Researcher: The target is a DUF2267 domain-containing protein, or possibly one domain of it. Its site spans helices and loops, with charged side chains around a patch of proline and aromatic residues. The binder is a 94-residue helical minibinder.

Target sequence: MDDNQFIDLVATRAGTSAEQATALTRATLTTLAERIDGGEARDLADQLPEALRPYAFGPGETAERFGLDVFVERVSGRAEVDVDQARDGVTAVLDVLREALAADAYEQVVAQLPGEFGEVADQSAPYVERTR

Starting binder: SAEALYELIRAIREEIKKPRKKGQLNVVELLNKIRERIKELIGSPKEAEELFKKVEKAGLEEFAEPDPTIYALERAILEVVAEELAKVEAAEAQ

Predicted complex (target, then binder):
């Protein structure tokens, strides 16, 4: 998946322009790079389209431990959008990452995130009515 | 080189994350620290100064916005370095 395809998918799933999808993608990757350990951030960066790779470089080897609300607030600040738009963007980016990354690489990233992120990833999938 | 610019991204993010006295953001002090990191990592003094001017412009413009945040400032600075990295990687592929 190249960077144009990545951004187009994010734009579609977040319901935004390509420009805003770019900002949301970059902000989400930047925030993700500080939320996961340095080893996983490097593995993530290696599988990203070249234009997106710089944004997965974090400030250190040890992850900052924060929850979804702080994650979304940081994305909101970095992308300069409101919190609801940031939440939609994070959801869309994680969904596209699931398709873009090798399955084991994606699982390594998600394994470091608190369980509330799992609910976000499920909500990014195309709507399918479930009787559960 | 591309490697130097990736290391610069890491260094910039490290400087932004350092604790600040009383939570105050001194953008001039931050930009001076970033200049030092650019000089360390970019061997050509001319190229280092050219890159810093772009970083400084982006940082000061973002800080001049109403209600600036450290996250918006970081984004503005990182975008400058990422653009330079894209140019360097394109040139190295030739």
């Amino acid at each position: 998946m190249d960077d144009n395809q990545f951004i187009d998918l994010v734009a579609t799933r977040a319901g935004t322009s390509a420009e805003q999808a770019t900002a949301l993608t970059r902000a989400t990757l930047t925030t993700l790079a500080e939320r996961i350990d340095g080893g996983e951030a490097r593995d993530l960066a290696d599988q990203l389209p070249e234009a997106l790779r710089p944004y997965a470089f974090g400030p250190g080897e040890t992850a900052e431990r924060f929850g979804l609300d702080v994650f979304v607030e940081r994305v909101s600040g970095r992308a300069e959008v409101d919190v609801d738009q940031a939440r939609d963007g994070v959801t869309a980016v994680l969904d596209v990452l699931r398709e873009a990354l090798a399955a084991d690489a994606y699982e390594q990233v998600v394994a470091q995130l608190p369980g509330e992120f799992g609910e976000v990833a499920d909500q990014s999938a195309p709507y399918v009515e479930r009787t559960r | 080189s591309a490697e130097a610019l990736y290391e610069l991204i890491r260094a910039i993010r490290e400087e932004i994350k350092k604790p600040r006295k009383k939570g105050q953001l001194n953008v001039v002090e931050l930009l001076n620290k970033i200049r030092e990191r650019i000089k360390e990592l970019i061997g050509s003094p001319k190229e280092a100064e050219e890159l810093f001017k772009k970083v400084e412009k982006a940082g000061l413009e973002e800080f001049a916005e109403p209600d600036p945040t450290i996250y918006a400032l970081e984004r503005a600075i990182l975008e400058v370095v990422a653009e330079e990295l894209a140019k360097v990687e394109a040139a190295e592929a030739q």

How do they meet?

Modeller: Mainly through the binder's first and fourth helices. Every structure and binding outcome here comes from prediction, and none from measurement.

Researcher: The first round makes two replacements in the binder's fourth helix, p.Tyr71His and p.Glu89Leu. What happens?

Modeller: The variant is expected to be a far weaker binder than the start, which stays. Binder Tyr71 originally lies against target Arg74, Gly77 and Arg78 and hydrogen-bonds to Arg74, while binder Glu89 sits by the target's like-charged Glu50. The variant has no reliable placement, and neither replacement can be blamed alone.

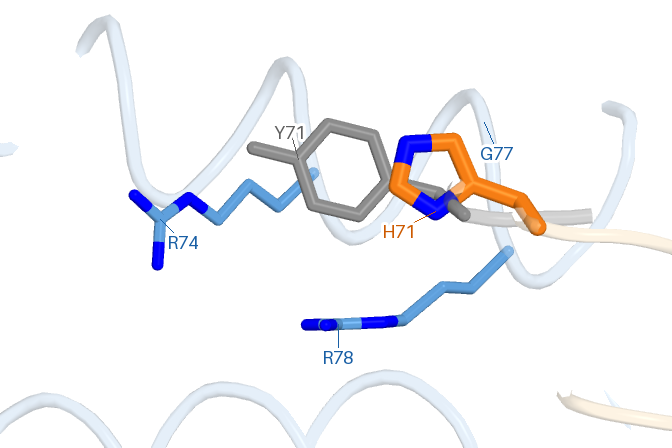
The p.Tyr71His replacement, with the old side chain gray, the new one orange, and target Arg74, Gly77 and Arg78 blue. The close-ups each come from a single predicted structure, whose polar contacts are dashed; a bond that most other predictions lack is treated as absent in the text.

Researcher: What about p.Glu62Arg, in the third helix?

Modeller: That is expected to be a stronger binder, and it becomes the current lead. The old glutamate sits near target Glu80, negative beside negative. Arginine forms a salt bridge there, so the gain probably comes from turning repulsion into attraction.

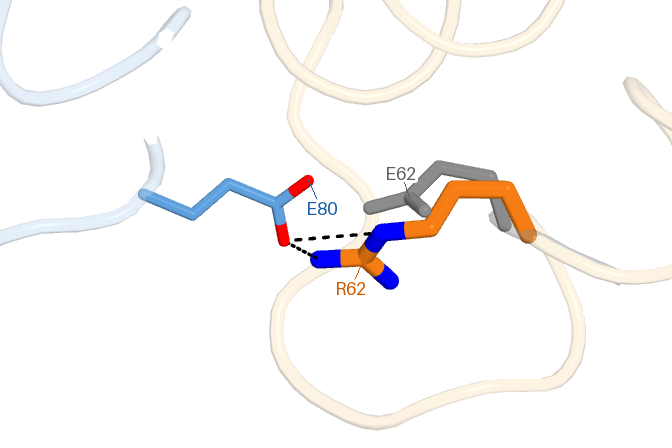
The p.Glu62Arg replacement beside target Glu80.

Researcher: And adding p.Glu79Asp and p.Glu89Lys, in the fourth helix?

Modeller: A stronger binder is expected, and both carry forward. The shorter Asp79 keeps the salt bridge to target Arg26 and adds a hydrogen bond to target Tyr55. Lys89 pairs with target Glu50 where there was a like charge, though it also nears the target's positive Arg53. Either replacement, or both, could account for the gain.

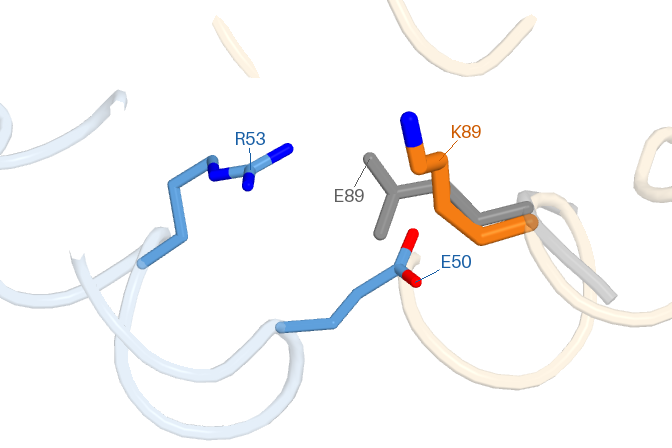
The p.Glu89Lys replacement with target Glu50 and Arg53.

Researcher: What does p.Gly43Pro do, in a binder loop?

Modeller: Predicted binding is about the same, so the current lead keeps glycine. Proline restricts the backbone, but neither residue makes a lasting contact with the target.

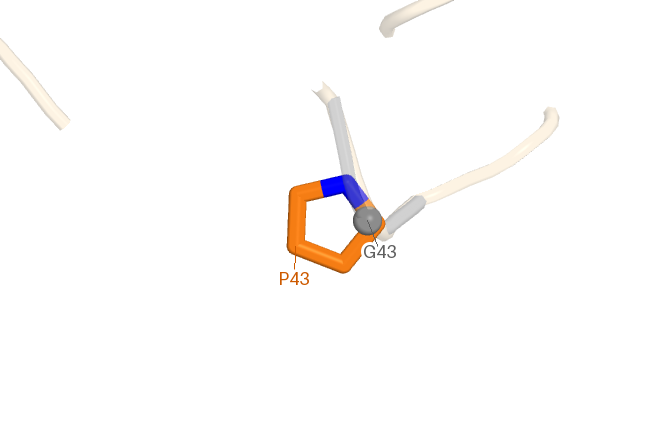
The p.Gly43Pro replacement, with no target residue near enough to draw.

Researcher: Next come p.Arg10Tyr in the first helix and p.Arg75Lys, p.Asp79Pro and p.Ala82Phe in the fourth.

Modeller: This is expected to be a much weaker binder and is dropped. In the current lead, binder Arg10 touches target Phe57, Arg75 pairs with target Glu80, Asp79 holds target Arg26 and Tyr55, and Ala82 rests on target Pro54 and Tyr55. Proline may disrupt the helix and phenylalanine may crowd the interface, but there is no dependable complex to show it.

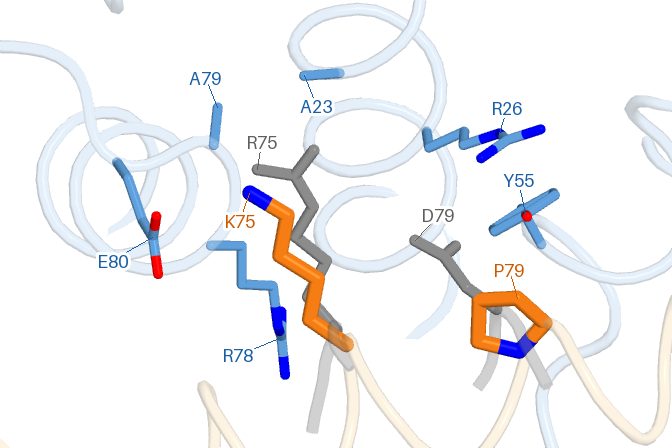
The p.Arg75Lys and p.Asp79Pro replacements near target Arg26, Tyr55, Arg78 and Glu80.

Researcher: How about p.Lys17Ser in the first helix, with p.Ala72Thr, p.Arg75Leu and p.Ala82Tyr in the fourth?

Modeller: Again a far weaker binder is expected, and none is kept. Ser17 loses the lysine's salt bridges to target Glu34 and Glu64, and Leu75 loses the bridge to target Glu80. Thr72 and Tyr82 keep the alanines' partners, but binder Asp79 loses its hydrogen bond to target Tyr55. The bulky tyrosine may disturb that neighbourhood, though its effect is not isolated.

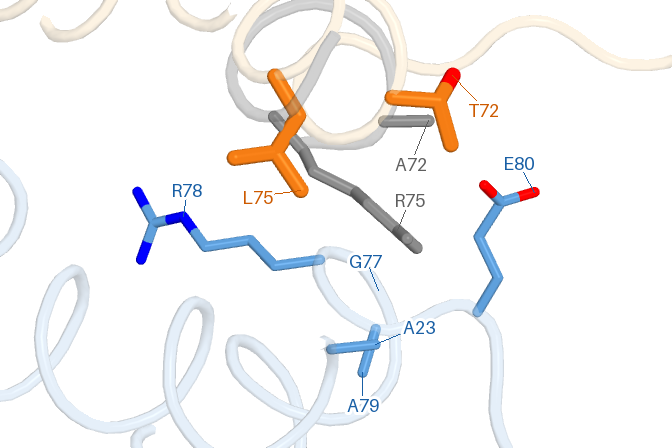
The p.Arg75Leu and p.Ala72Thr replacements with target Gly77, Arg78 and Glu80.

Researcher: What comes of p.Arg10Leu with p.Lys89Tyr?

Modeller: The variant is expected to be a weaker binder, so the current lead stands. Leu10 still touches target Phe57 and removes a positive charge near target Arg42. Tyr89 spreads across target Glu50, Arg53, Pro54 and Phe57 but cannot form the salt bridge, and binder Tyr6 loses contact with Arg53 and Pro54. The new packing may not repay those losses.

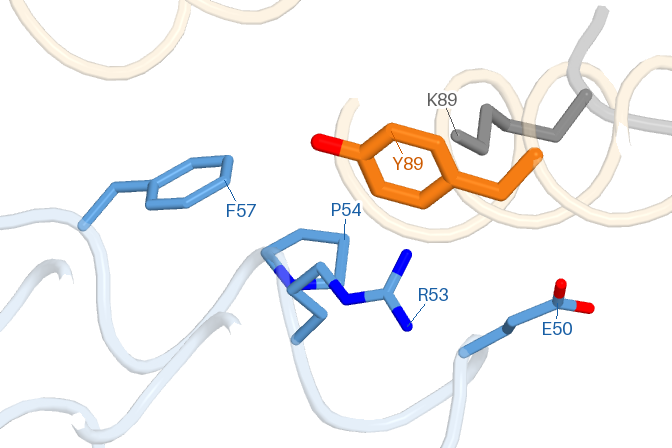
The p.Lys89Tyr replacement among target Glu50, Arg53, Pro54 and Phe57.

Researcher: And p.Arg10Met together with p.Glu74Arg, a fourth-helix position?

Modeller: They are expected to give a much weaker binder and are discarded. Binder Glu74 forms a salt bridge with target Arg78, despite lying near target Glu34. An arginine there would plausibly repel Arg78, but the variant's placement is uncertain, and the loss of binder Arg10 may contribute.

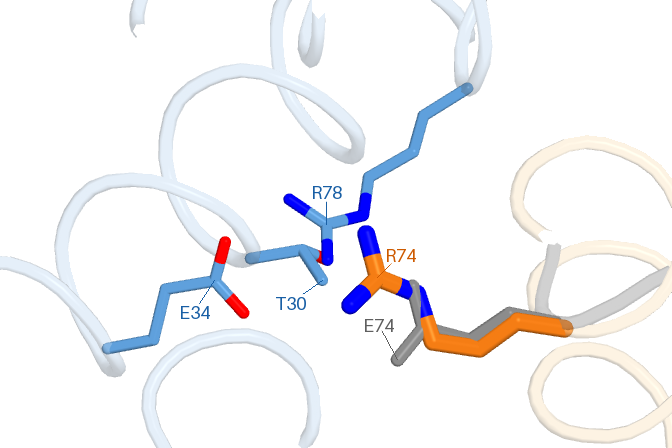
The p.Glu74Arg replacement laid onto the earlier design's pose, with target Thr30, Glu34 and Arg78.

Researcher: What does p.Glu14Gln do in the first helix?

Modeller: It is expected to bind about as well as the current lead and is not adopted. Glutamate only grazes target Pro59, whereas glutamine rests against it and hydrogen-bonds to its backbone. Binder Arg10 also shifts from target Phe57 to Gly58 and Pro59. Added contacts do not always improve the prediction.

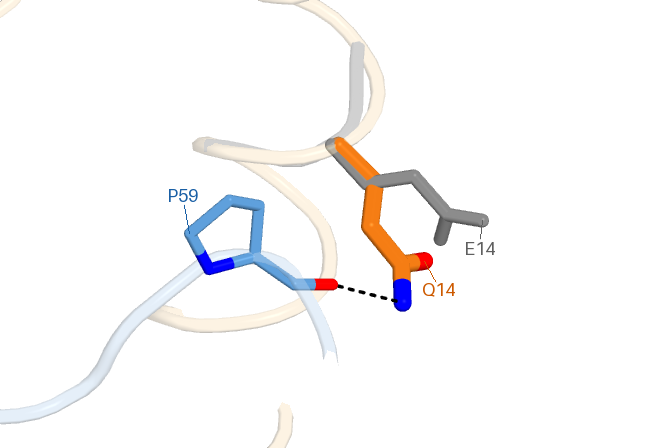
The p.Glu14Gln replacement beside target Pro59.

Researcher: The next round combines p.Tyr6Arg in the first helix with p.Arg62Glu, p.Tyr71Leu and p.Ala82Glu.

Modeller: A far weaker binder is expected, and nothing carries forward. The set removes binder Tyr6 from target Arg53, Pro54 and Phe57, takes away the ring and hydroxyl of binder Tyr71, and undoes the pairing with target Glu80. It also puts a charge where alanine meets target Pro54 and Tyr55. With no trustworthy arrangement predicted, any of these could matter.

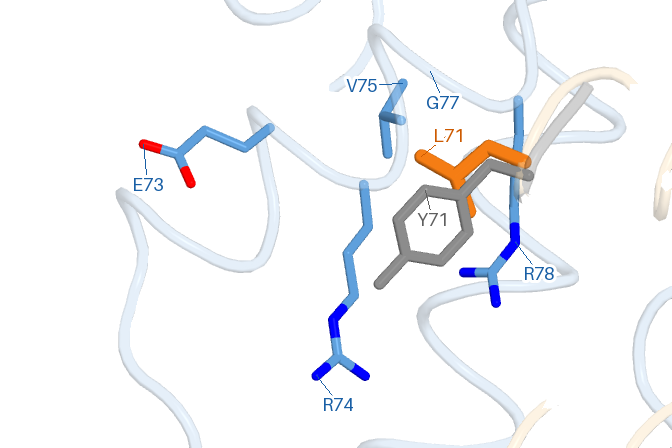
The p.Tyr71Leu replacement overlaid on the earlier design's pose, near target Arg74, Gly77 and Arg78.

Researcher: How do p.Tyr71Gln and p.Asp79Tyr fare?

Modeller: This too is expected to be a much weaker binder and is set aside. Glutamine lacks the broad ring that lies against target Arg74 and Arg78, and tyrosine cannot supply aspartate's charge to target Arg26. Both explanations are inferred from the current lead, since the variant cannot be placed reliably.

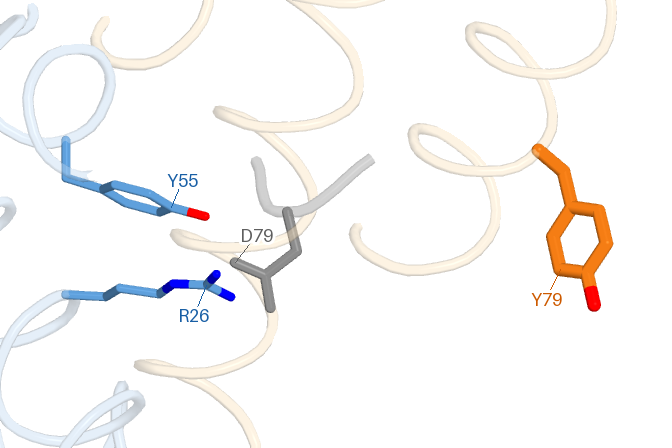
The p.Asp79Tyr replacement laid onto the earlier design's pose, with target Arg26 and Tyr55.

Researcher: What about p.Ala82Trp alone?

Modeller: It is expected to make a weaker binder, so alanine stays. Alanine touches target Pro54 and Tyr55, while tryptophan keeps only Tyr55. Binder Tyr6 also loses target Arg53, binder Ile9 loses target Pro54, and binder Asp79 loses its salt bridge to target Arg26. The large ring seems to wedge a close-fitting area apart, consistent with the earlier sets that enlarged this residue.

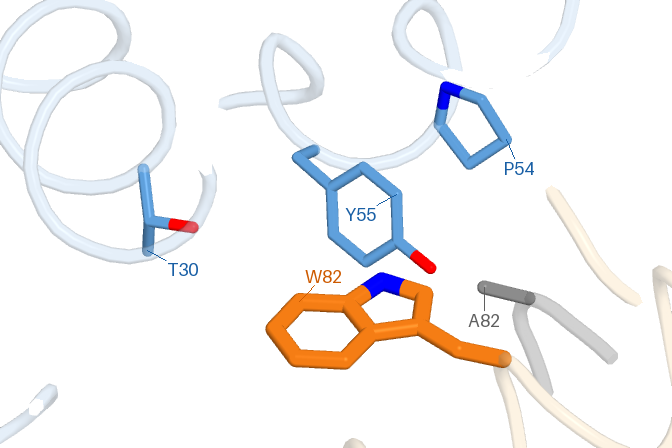
The p.Ala82Trp replacement with target Thr30, Pro54 and Tyr55.

Researcher: And p.Arg13Asn, in the first helix?

Modeller: That single replacement is expected to give a far weaker binder, and it is rejected. Arg13 forms a salt bridge with target Glu34, hydrogen-bonds to the backbone of target Thr30 and Phe57, and lies along Thr30, Gly58 and Pro59. Asparagine retains only the Phe57 bond and the Pro59 contact. Arginine's reach and charge probably let it tie the target's helix and loop to the binder at once.

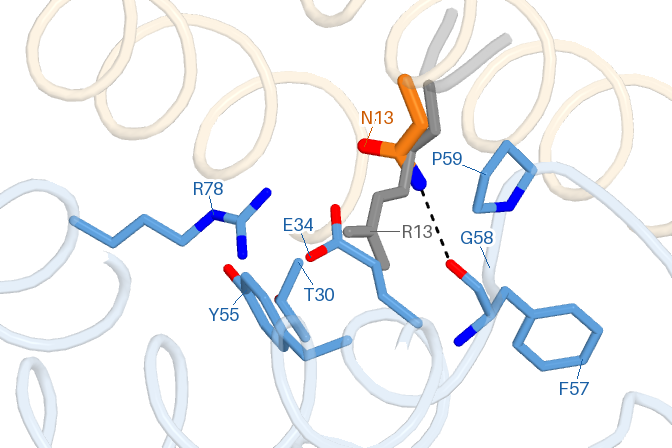
The p.Arg13Asn replacement among target Thr30, Glu34, Phe57, Gly58 and Pro59.

Researcher: What follows from p.Arg62Tyr?

Modeller: A weaker binder is expected, so arginine remains. Tyrosine loses the salt bridge to target Glu80 and finds no stable contact in its place. This suggests the positive charge is useful in itself, beyond removing the original repulsion.

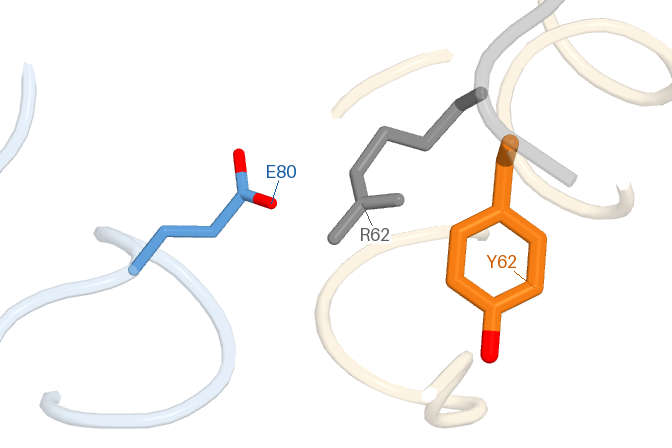
The p.Arg62Tyr replacement with target Glu80.

Researcher: Now take p.Arg10Val, p.Arg13His and p.Lys17Tyr, plus p.Thr69Leu in a loop.

Modeller: The result is expected to be a much weaker binder, leaving the current lead unchanged. His13 hydrogen-bonds to target Glu34 but lacks arginine's salt bridge and backbone bonds. Tyr17 trades the lysine's salt bridges for a hydrogen bond to target Arg78. Val10 touches target Phe57 and Gly58, and Leu69 loses a faint contact with target Gly77. Given the asparagine result, losing binder Arg13 is a likely contributor.

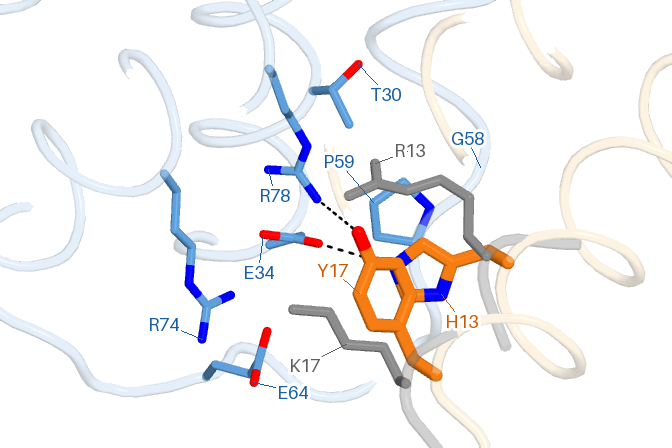
The p.Arg13His and p.Lys17Tyr replacements near target Glu34, Pro59, Glu64 and Arg78.

Researcher: What about p.Tyr6Lys and p.Lys17Leu in the first helix, with p.Arg75Ala and p.Val80Ala in the fourth?

Modeller: This is expected to be a stronger binder, and all four are kept. Lys6 still touches target Phe57 and gains a salt bridge to target Glu61, although it lies against target Arg42. Binder Leu5 takes over the tyrosine's patch of target Arg53, Pro54 and Phe57. Leu17 stays on target Pro59, giving up its salt bridges but also the like charge near target Arg74 and Arg78. Ala75 touches target Arg78 without bridging to target Glu80, and binder Ala80, like the valine, makes no persistent contact. Better charge placement may explain the gain, but no one replacement can take the credit.

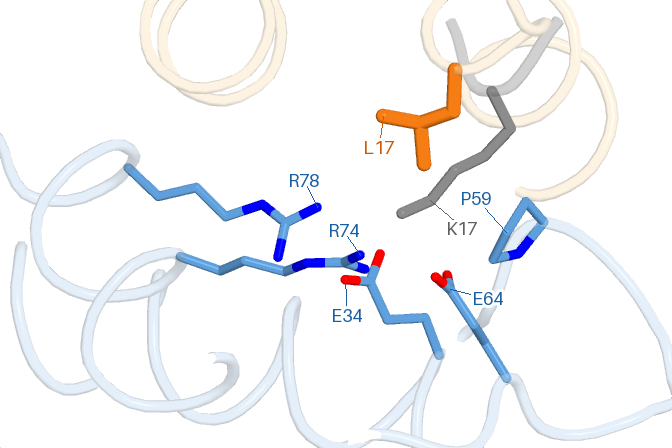
The p.Lys17Leu replacement with target Glu34, Pro59, Glu64, Arg74 and Arg78.

Researcher: Which design is best overall?

Modeller: That last one, which is expected to be a far stronger binder than the start and has a confidently predicted interface. It carries p.Tyr6Lys, p.Lys17Leu, p.Glu62Arg, p.Arg75Ala, p.Glu79Asp, p.Val80Ala and p.Glu89Lys.

Final binder: SAEALKELIRAIREEILKPRKKGQLNVVELLNKIRERIKELIGSPKEAEELFKKVEKAGLERFAEPDPTIYALEAAILDAVAEELAKVKAAEAQ

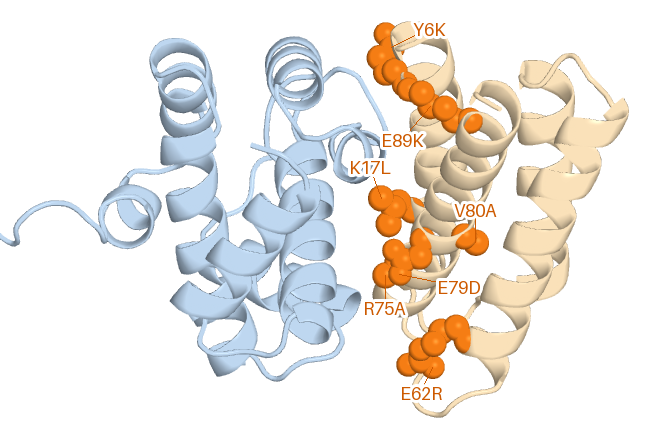
The whole final complex, with the target pale blue, the binder pale orange, and side chains that differ from the start as orange spheres.

Researcher: So what does this target want from a binder?

Modeller: The predictions favor arginine at binder position 13, reaching target Glu34 and the nearby backbone, a positive residue at 62 facing target Glu80, and a small one at 82 against target Pro54 and Tyr55. Single replacements support each of these.

On the less direct evidence of combined replacements, they favor tyrosine at 71 against target Arg74 and Arg78, glutamate at 74 for target Arg78, aspartate at 79 for target Arg26 and Tyr55, and lysine at 89 for target Glu50. Nonpolar side chains at binder positions 5, 9 and 17 cover target Pro54, Phe57 and Pro59, and the original salt bridges from 17 and 75 can be spared, at least in the final combination. Binder Arg10 is prudent to keep, though its role is never isolated.

The predictions argue against shortening residue 13, adding bulk at 82, or giving up the matched charges at 62, 74, 79 and 89, even in exchange for broader packing.